# Mutating a nanobody against a CopG-family ribbon-helix-helix protein

Target, a CopG-family ribbon-helix-helix protein from the Terrabacteria group: MDRKSQAPVSTRYPSDTLKRLDRRARTEGHSRSMLIQRYVAEGIEMDEHPGIVFRSGPAGRRPGLVSGADVWEVVAVHRSFDDIERTADWLDQSASAIEAALRYYEAHRAEIDEWIQRNEEAAEAAERVARAQQAAS

Starting nanobody (VHH): QVQLVESGGGLVQAGGSLRLSCAASGIISSIKTTGWYRQAPGKERELVAGINSGTSRTYYADSVKGRFTISRDNAKNTVYLQMNSLKPEDTAVYYCAAGETISFNFRYWGQGTQVTVSS

Structure prediction before any mutation:
């Protein structure tokens, strides 16, 4: 039996940092601990993937390009074009920005594929409703 | 919720022109991409043209590039497809579609308008 345990890591923060963190946690409906874990993980990811940032929205927390599309959107458009330069033109981004998103995707395939799947399922459901309404009229 | 209504289809001789319109209503501020698809009998649906409101970029399928032009009139909340130099192979039902992302996974669809190009 694997008895390896994860010991907690204790860290001191300036009091103003903790106040700001607690205010953010209350606003977003998260625990302090969850938000710390998120920010540490995202900070590491941004250092390893220059040009990738994280944003919150109604559908959740997600990686994206600094000035535009979410990573899942870049991947979805790239699948449609199968051409980095056409993808870059459509998104009004550099080819290197597209490549950064694709590298993030290769490191985080399950996460990004879930975003793409969710969007595809929503689009298919909406189309089915529209077709049914057209047939009924 | 967004409703799309196409108009402008019809019968035209080869070499002629038509302009399709796609009027959008509802919560249209969330729309980031509008596209035109076409589907001929027995064929798969083809994305013909698209416009990305966030980047102002356009897309055209190779089969229509140079002949078709997509444009947007924000005052009328309408996207147009100007179709010039029409060929019999352009015959299809043309559908307007729109989405709230910059991808081509569209959530809103019109009922379609028939375009028939006779030789």
């Amino acid at each position: 039996m694997d008895r390896k345990s994860q010991a907690p890591v204790s860290t001191r923060y300036p009091s103003d940092t903790l106040k700001r963190l607690d205010r953010r946690a209350r606003t977003e409906g998260h625990s302090r601990s969850m938000l710390i874990q998120r920010y540490v993980a995202e900070g590491i990811e941004m250092d390893e993937h220059p040009g990738i940032v994280f944003r919150s929205g109604p559908a959740g927390r997600r990686p994206g390009l600094v000035s535009g599309a979410d990573v899942w959107e870049v991947v979805a458009v790239h699948r449609s074009f199968d051409d980095i330069e056409r993808t870059a033109d459509w998104l009004d981004q550099s080819a290197s920005a597209i490549e950064a998103a694709l590298r993030y995707y290769e490191a985080h395939r399950a996460e990004i594929d879930e975003w793409i799947q969710r969007n595809e399922e929503a689009a298919e459901a909406a189309e089915r409703v529209a077709r049914a309404q057209q047939a009924a009229s | 919720q967004v409703q799309l209504v196409e108009s402008g289809g019809g019968l035209v001789q080869a070499g002629g022109s038509l302009r399709l319109s796609c009027a959008a209503s509802g919560i249209i501020s969330s729309i980031k991409t509008t596209g035109w698809y076409r589907q001929a009998p027995g064929k798969e649906r083809e994305l013909v043209a698209g416009i990305n409101s966030g980047t102002s970029r356009t897309y055209y399928a190779d089969s229509v590039k140079g002949r078709f032009t997509i444009s947007r009139d924000n005052a009328k909340n309408t996207v147009y497809l100007q179709m010039n130099s029409l060929k019999p192979e352009d015959t299809a039902v043309y559908y307007c579609a729109a989405g709230e992302t910059i991808s081509f996974n569209f959530r809103y669809w019109g009922q379609g308008t028939q375009v028939t190009v006779s030789s």

Residues are numbered sequentially along each chain, not by an antibody scheme. All structures and binding changes were computed by a prediction model, not measured.

The site was mostly helical. Target W90 met side chains from all three CDRs: T33, N52, R57, Y59 and F104. Binder R57 also formed salt bridges with the flanking target acids D89 and D92. CDR3 reached target W72, E73, S80 and F81, while the framework lay against target E127 and Q134.

## 1. T101R

T101R, in CDR3, yielded a binder predicted to grip the target about as firmly as the starting design. Threonine rested against target W72, and arginine extended that contact to E73. Despite the opposite charges, no salt bridge appeared, and the mutation was not kept.

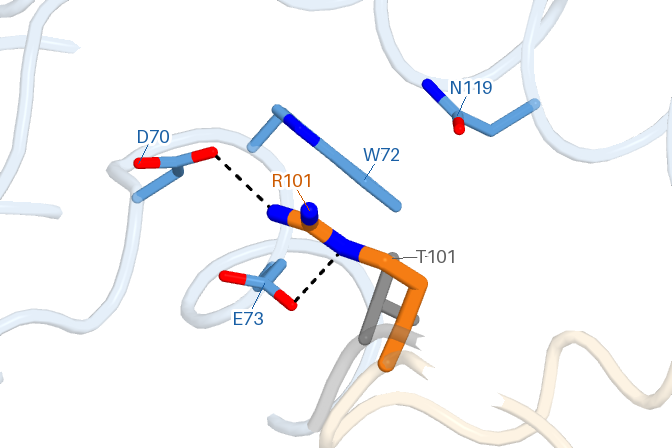
T101R, with the old side chain in gray, the new one in orange, and target D70, W72, E73 and N119 in blue. In every panel, a dashed line is a polar contact in that particular model; the text counts only contacts that most of the models share.

## 2. S103T

With S103T included in CDR3, the binder was predicted to outbind the starting design, and it became the best design so far. Serine only grazed target W72, A76 and V77, whereas threonine settled against W72, E73 and A76. Its extra methyl group probably filled space along this helix. Elsewhere, binder D62 gained a salt bridge to target R86 and binder N105 a hydrogen bond to target N119, although binder I102 lost its backbone hydrogen bond to target E73.

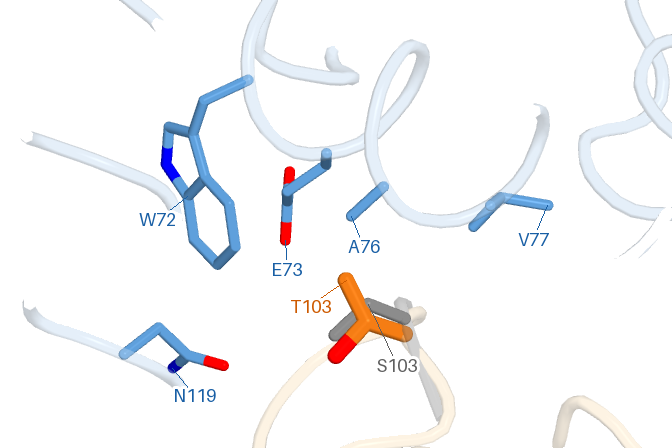
S103T beside target W72, E73, A76, V77 and N119.

## 3. I51F

The I51F form performed on a par with the best design so far in the model. Both isoleucine and phenylalanine only skimmed target W90 from this CDR2 position, so the ring added no real contact. I51 stayed.

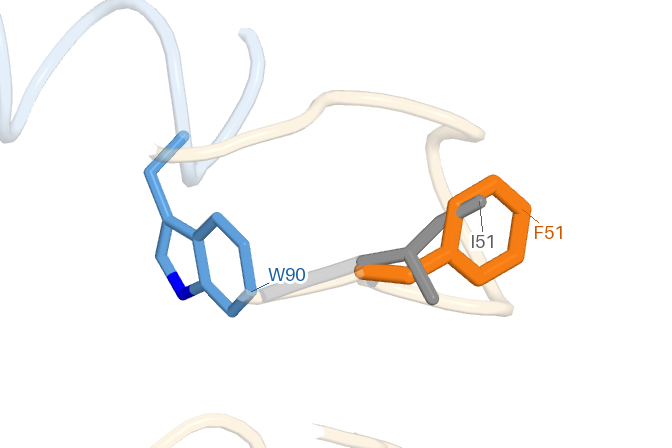
I51F with target W90.

## 4. N52Y

With N52Y in CDR2, the binder was expected to bind less tightly. Asparagine had both touched target W90 and hydrogen-bonded to its backbone. Tyrosine kept the contact but lost the bond, and nearby binder T55 lost its own bond to the same backbone. The ring probably disrupted a close polar fit, and the variant was dropped.

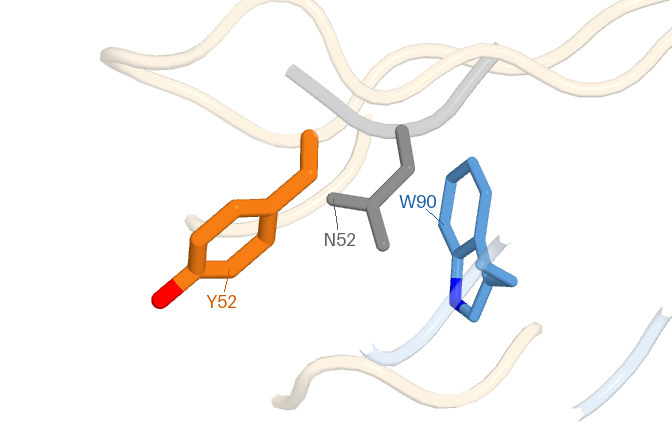
N52Y with target W90.

## 5. T103Y

Engineered into the best design so far, T103Y greatly loosened predicted binding and was discarded. Tyrosine still met target W72 and A76 but traded E73 for V77. Nearby, binder N105 lost its hydrogen bond to target N119 and its contact with E120. This suggested that the ring was too bulky to fit without disturbing CDR3.

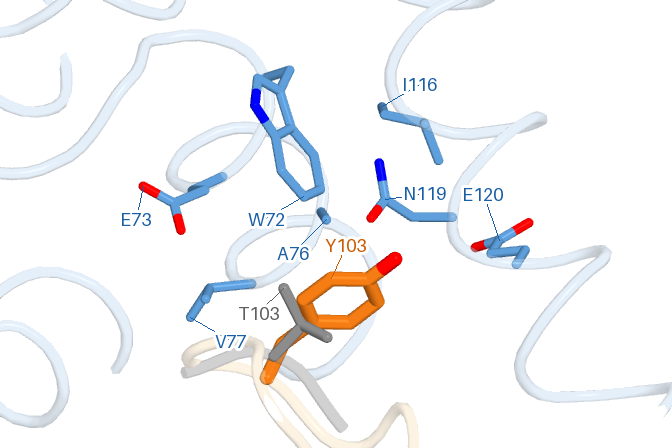
T103Y among target W72, E73, A76, V77, I116, N119 and E120.

## 6. I51L

I51L was tried, and binding held steady in the model. Leucine, like its isomer isoleucine, made only glancing contact with target W90. Moving the branch point seemed immaterial so near the edge of the interface, and I51 was retained.

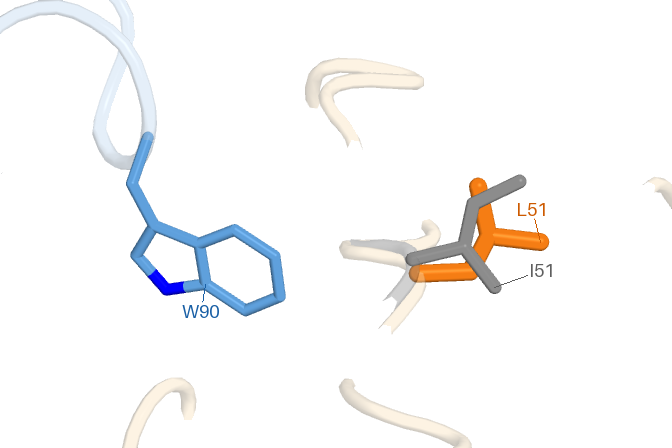
I51L with target W90.

## 7. N105H

N105H, in CDR3, yielded a predicted grip about as firm as that of the best design so far. Asparagine hydrogen-bonded to target N119 and touched E120, while histidine lay against both without the bond. That bond appeared dispensable, or replaceable by ring contact. N105 stayed.

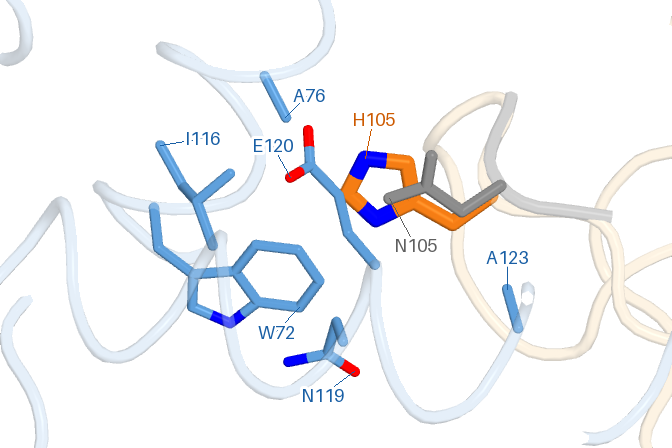
N105H near target W72, A76, I116, N119, E120 and A123.

## 8. G50R

With G50R included in CDR2, predicted binding tracked the best design so far closely. Arginine reached target W90, which glycine had scarcely touched. However, the salt bridges from binder R45 to target E127 and from binder D62 to target R86 disappeared. Gains and losses may have cancelled, and G50 was kept.

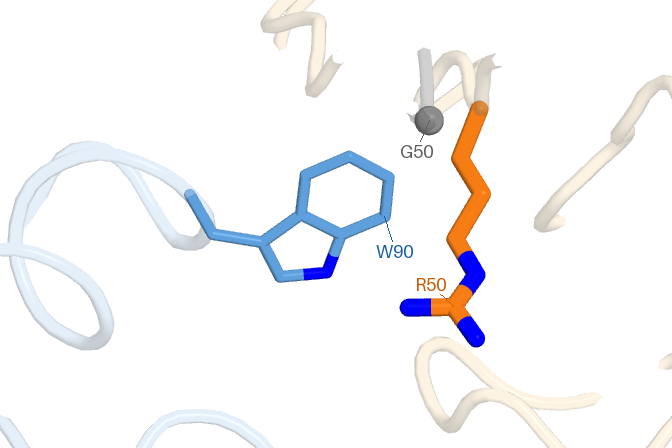
G50R with target W90.

## 9. F106L

The F106L form was computed to perform on a par with the best design so far. Neither side chain at this CDR3 position did more than brush target A123, which probably explained why the ring could be spared. The mutation was not carried forward.

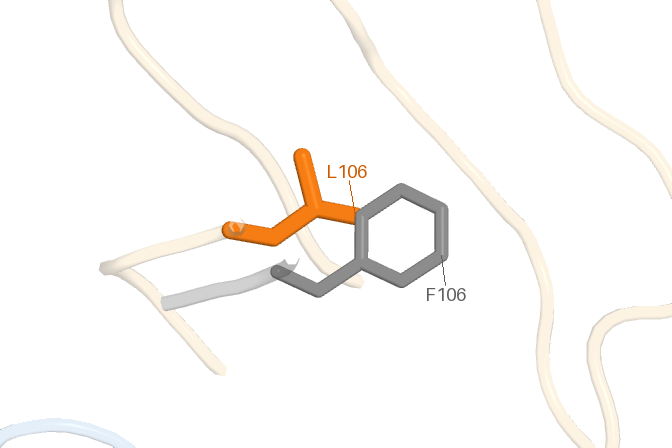
F106L, with no target residue close enough to be drawn.

## 10. T103N

With T103N, the binder was expected to bind about as tightly as with threonine. Asparagine kept the contact with target A76, gave up W72 and E73, and hydrogen-bonded to target N119. The new bond may have offset the lost packing. T103 remained.

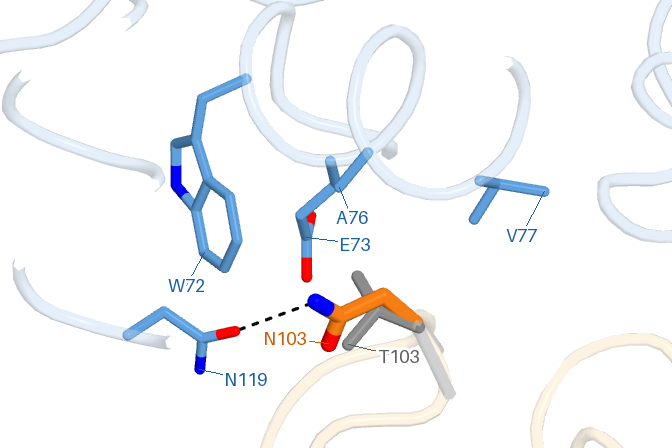
T103N beside target W72, E73, A76, V77 and N119.

## 11. R57W

Introduced into CDR2, R57W loosened modelled binding and was rejected. Arginine had lain along target W90 while forming salt bridges with D89 and D92. Tryptophan still touched D89 and W90 and hydrogen-bonded to the D89 backbone, but as a neutral residue it could not replace the salt bridges. Losing the positive charge beside these acids was the likely cost.

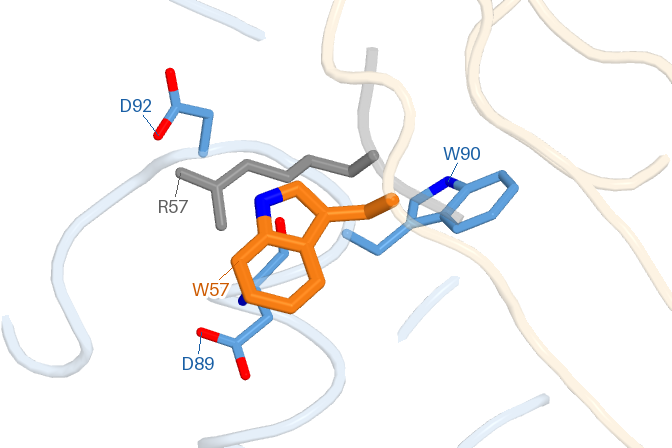
R57W with target D89, W90 and D92.

## 12. N52W

N52W was tried, and predicted binding dropped steeply. Tryptophan contacted target W90 and L91, but as with tyrosine, the hydrogen bonds from binder positions 52 and 55 to the W90 backbone were lost. Binder T55 also left target D92, and binder R57 left W90. The larger ring seemed to disturb more of CDR2, and N52 stayed.

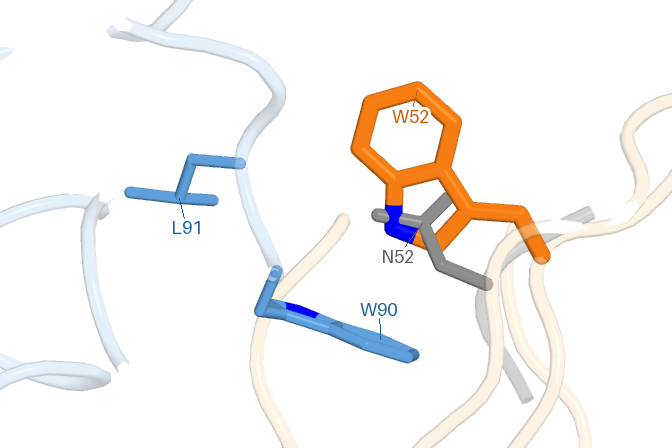
N52W with target W90 and L91.

## 13. T101F

T101F yielded a binder predicted to hold the target about as firmly as the best design so far. In that design, threonine only grazed target W72, E73 and N119. Phenylalanine leaned against W72 and N119, but binder N105 lost its hydrogen bond to N119. As with arginine here, added contact brought no clear benefit, so T101 was retained.

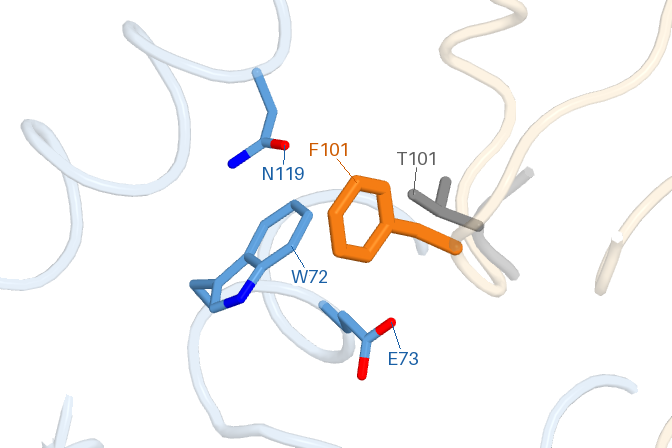
T101F near target W72, E73 and N119.

## 14. I102V

With I102V included in CDR3, the binder was predicted to outbind the best design so far, and the mutation was carried forward alongside S103T. Valine gave up isoleucine's contact with target A69 but kept E73, L91 and the backbone hydrogen bond to W90. Its backbone also regained the bond to target E73 that had been lost with S103T. Removing one carbon may have let the loop sit more snugly.

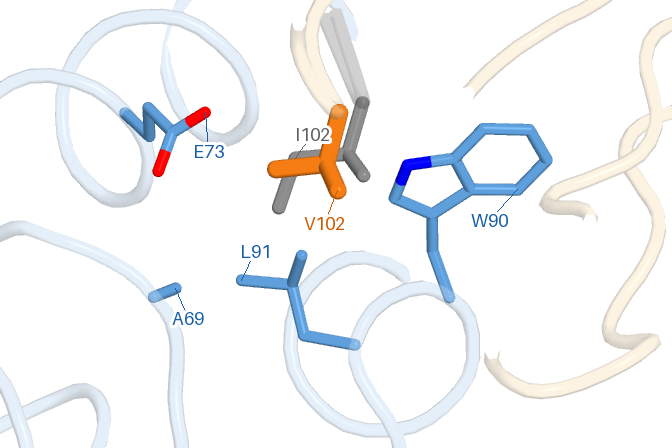
I102V among target A69, E73, W90 and L91.

## 15. Y59W

In the model, the Y59W form performed on a par with the best design so far. Both tyrosine and tryptophan rested against target F81 and W90 from this CDR2 position. Either ring appeared to suit the aromatic patch, and Y59 was kept.

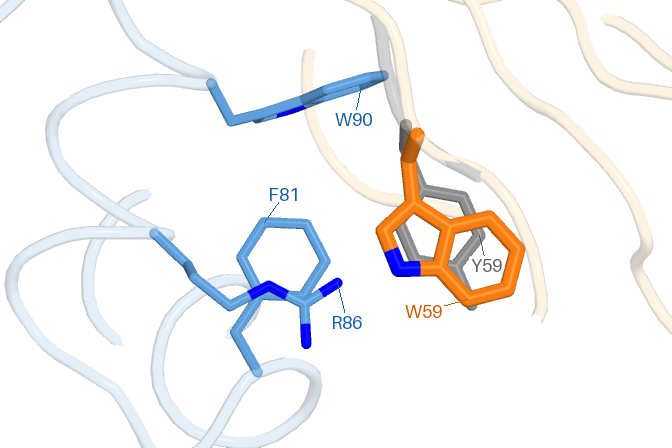
Y59W beside target F81, R86 and W90.

## The best design

The best design overall carried S103T and I102V. It was predicted to bind far better than the starting nanobody, with a confidently modelled interface.

Final sequence: QVQLVESGGGLVQAGGSLRLSCAASGIISSIKTTGWYRQAPGKERELVAGINSGTSRTYYADSVKGRFTISRDNAKNTVYLQMNSLKPEDTAVYYCAAGETVTFNFRYWGQGTQVTVSS

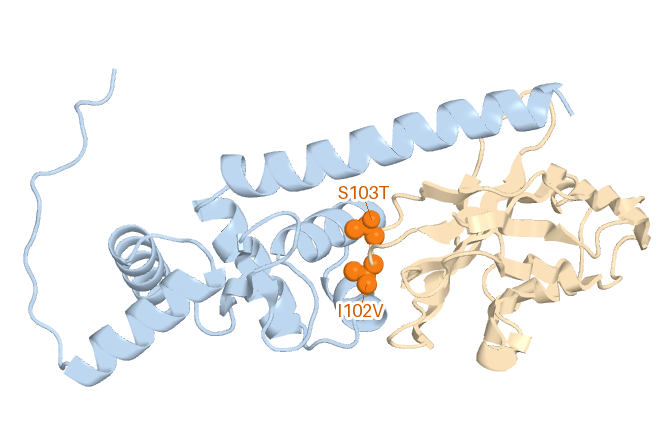
The final complex, with the target in pale blue, the binder in pale orange and the side chains changed by I102V and S103T as orange spheres.

## What this target wants from a binder

The predictions favor compact side chains where CDR3 meets the target helix bearing W72, E73, A76 and V77. Valine is preferred to isoleucine at binder position 102, where the backbone hydrogen-bonds to target E73 and W90. At 103, threonine is preferred to serine, and asparagine does about as well as threonine.

Around target W90, they favor asparagine at binder position 52 to bond with the target backbone, and a positively charged arginine at 57 to pair with target D89 and D92. Either tyrosine or tryptophan at binder position 59 covers target F81 and W90. Binder F104 shares that patch, and the framework meets target E127 and Q134, but neither was tested by mutation.

The predictions disfavor large aromatic rings at binder positions 52 and 103, and trading the charge at 57 for a ring. The substitutions tried at 50, 51, 101, 105 and 106 made little predicted difference, even when they added contact. Small adjustments of fit that preserve the polar contacts around target W90 are favored over added bulk.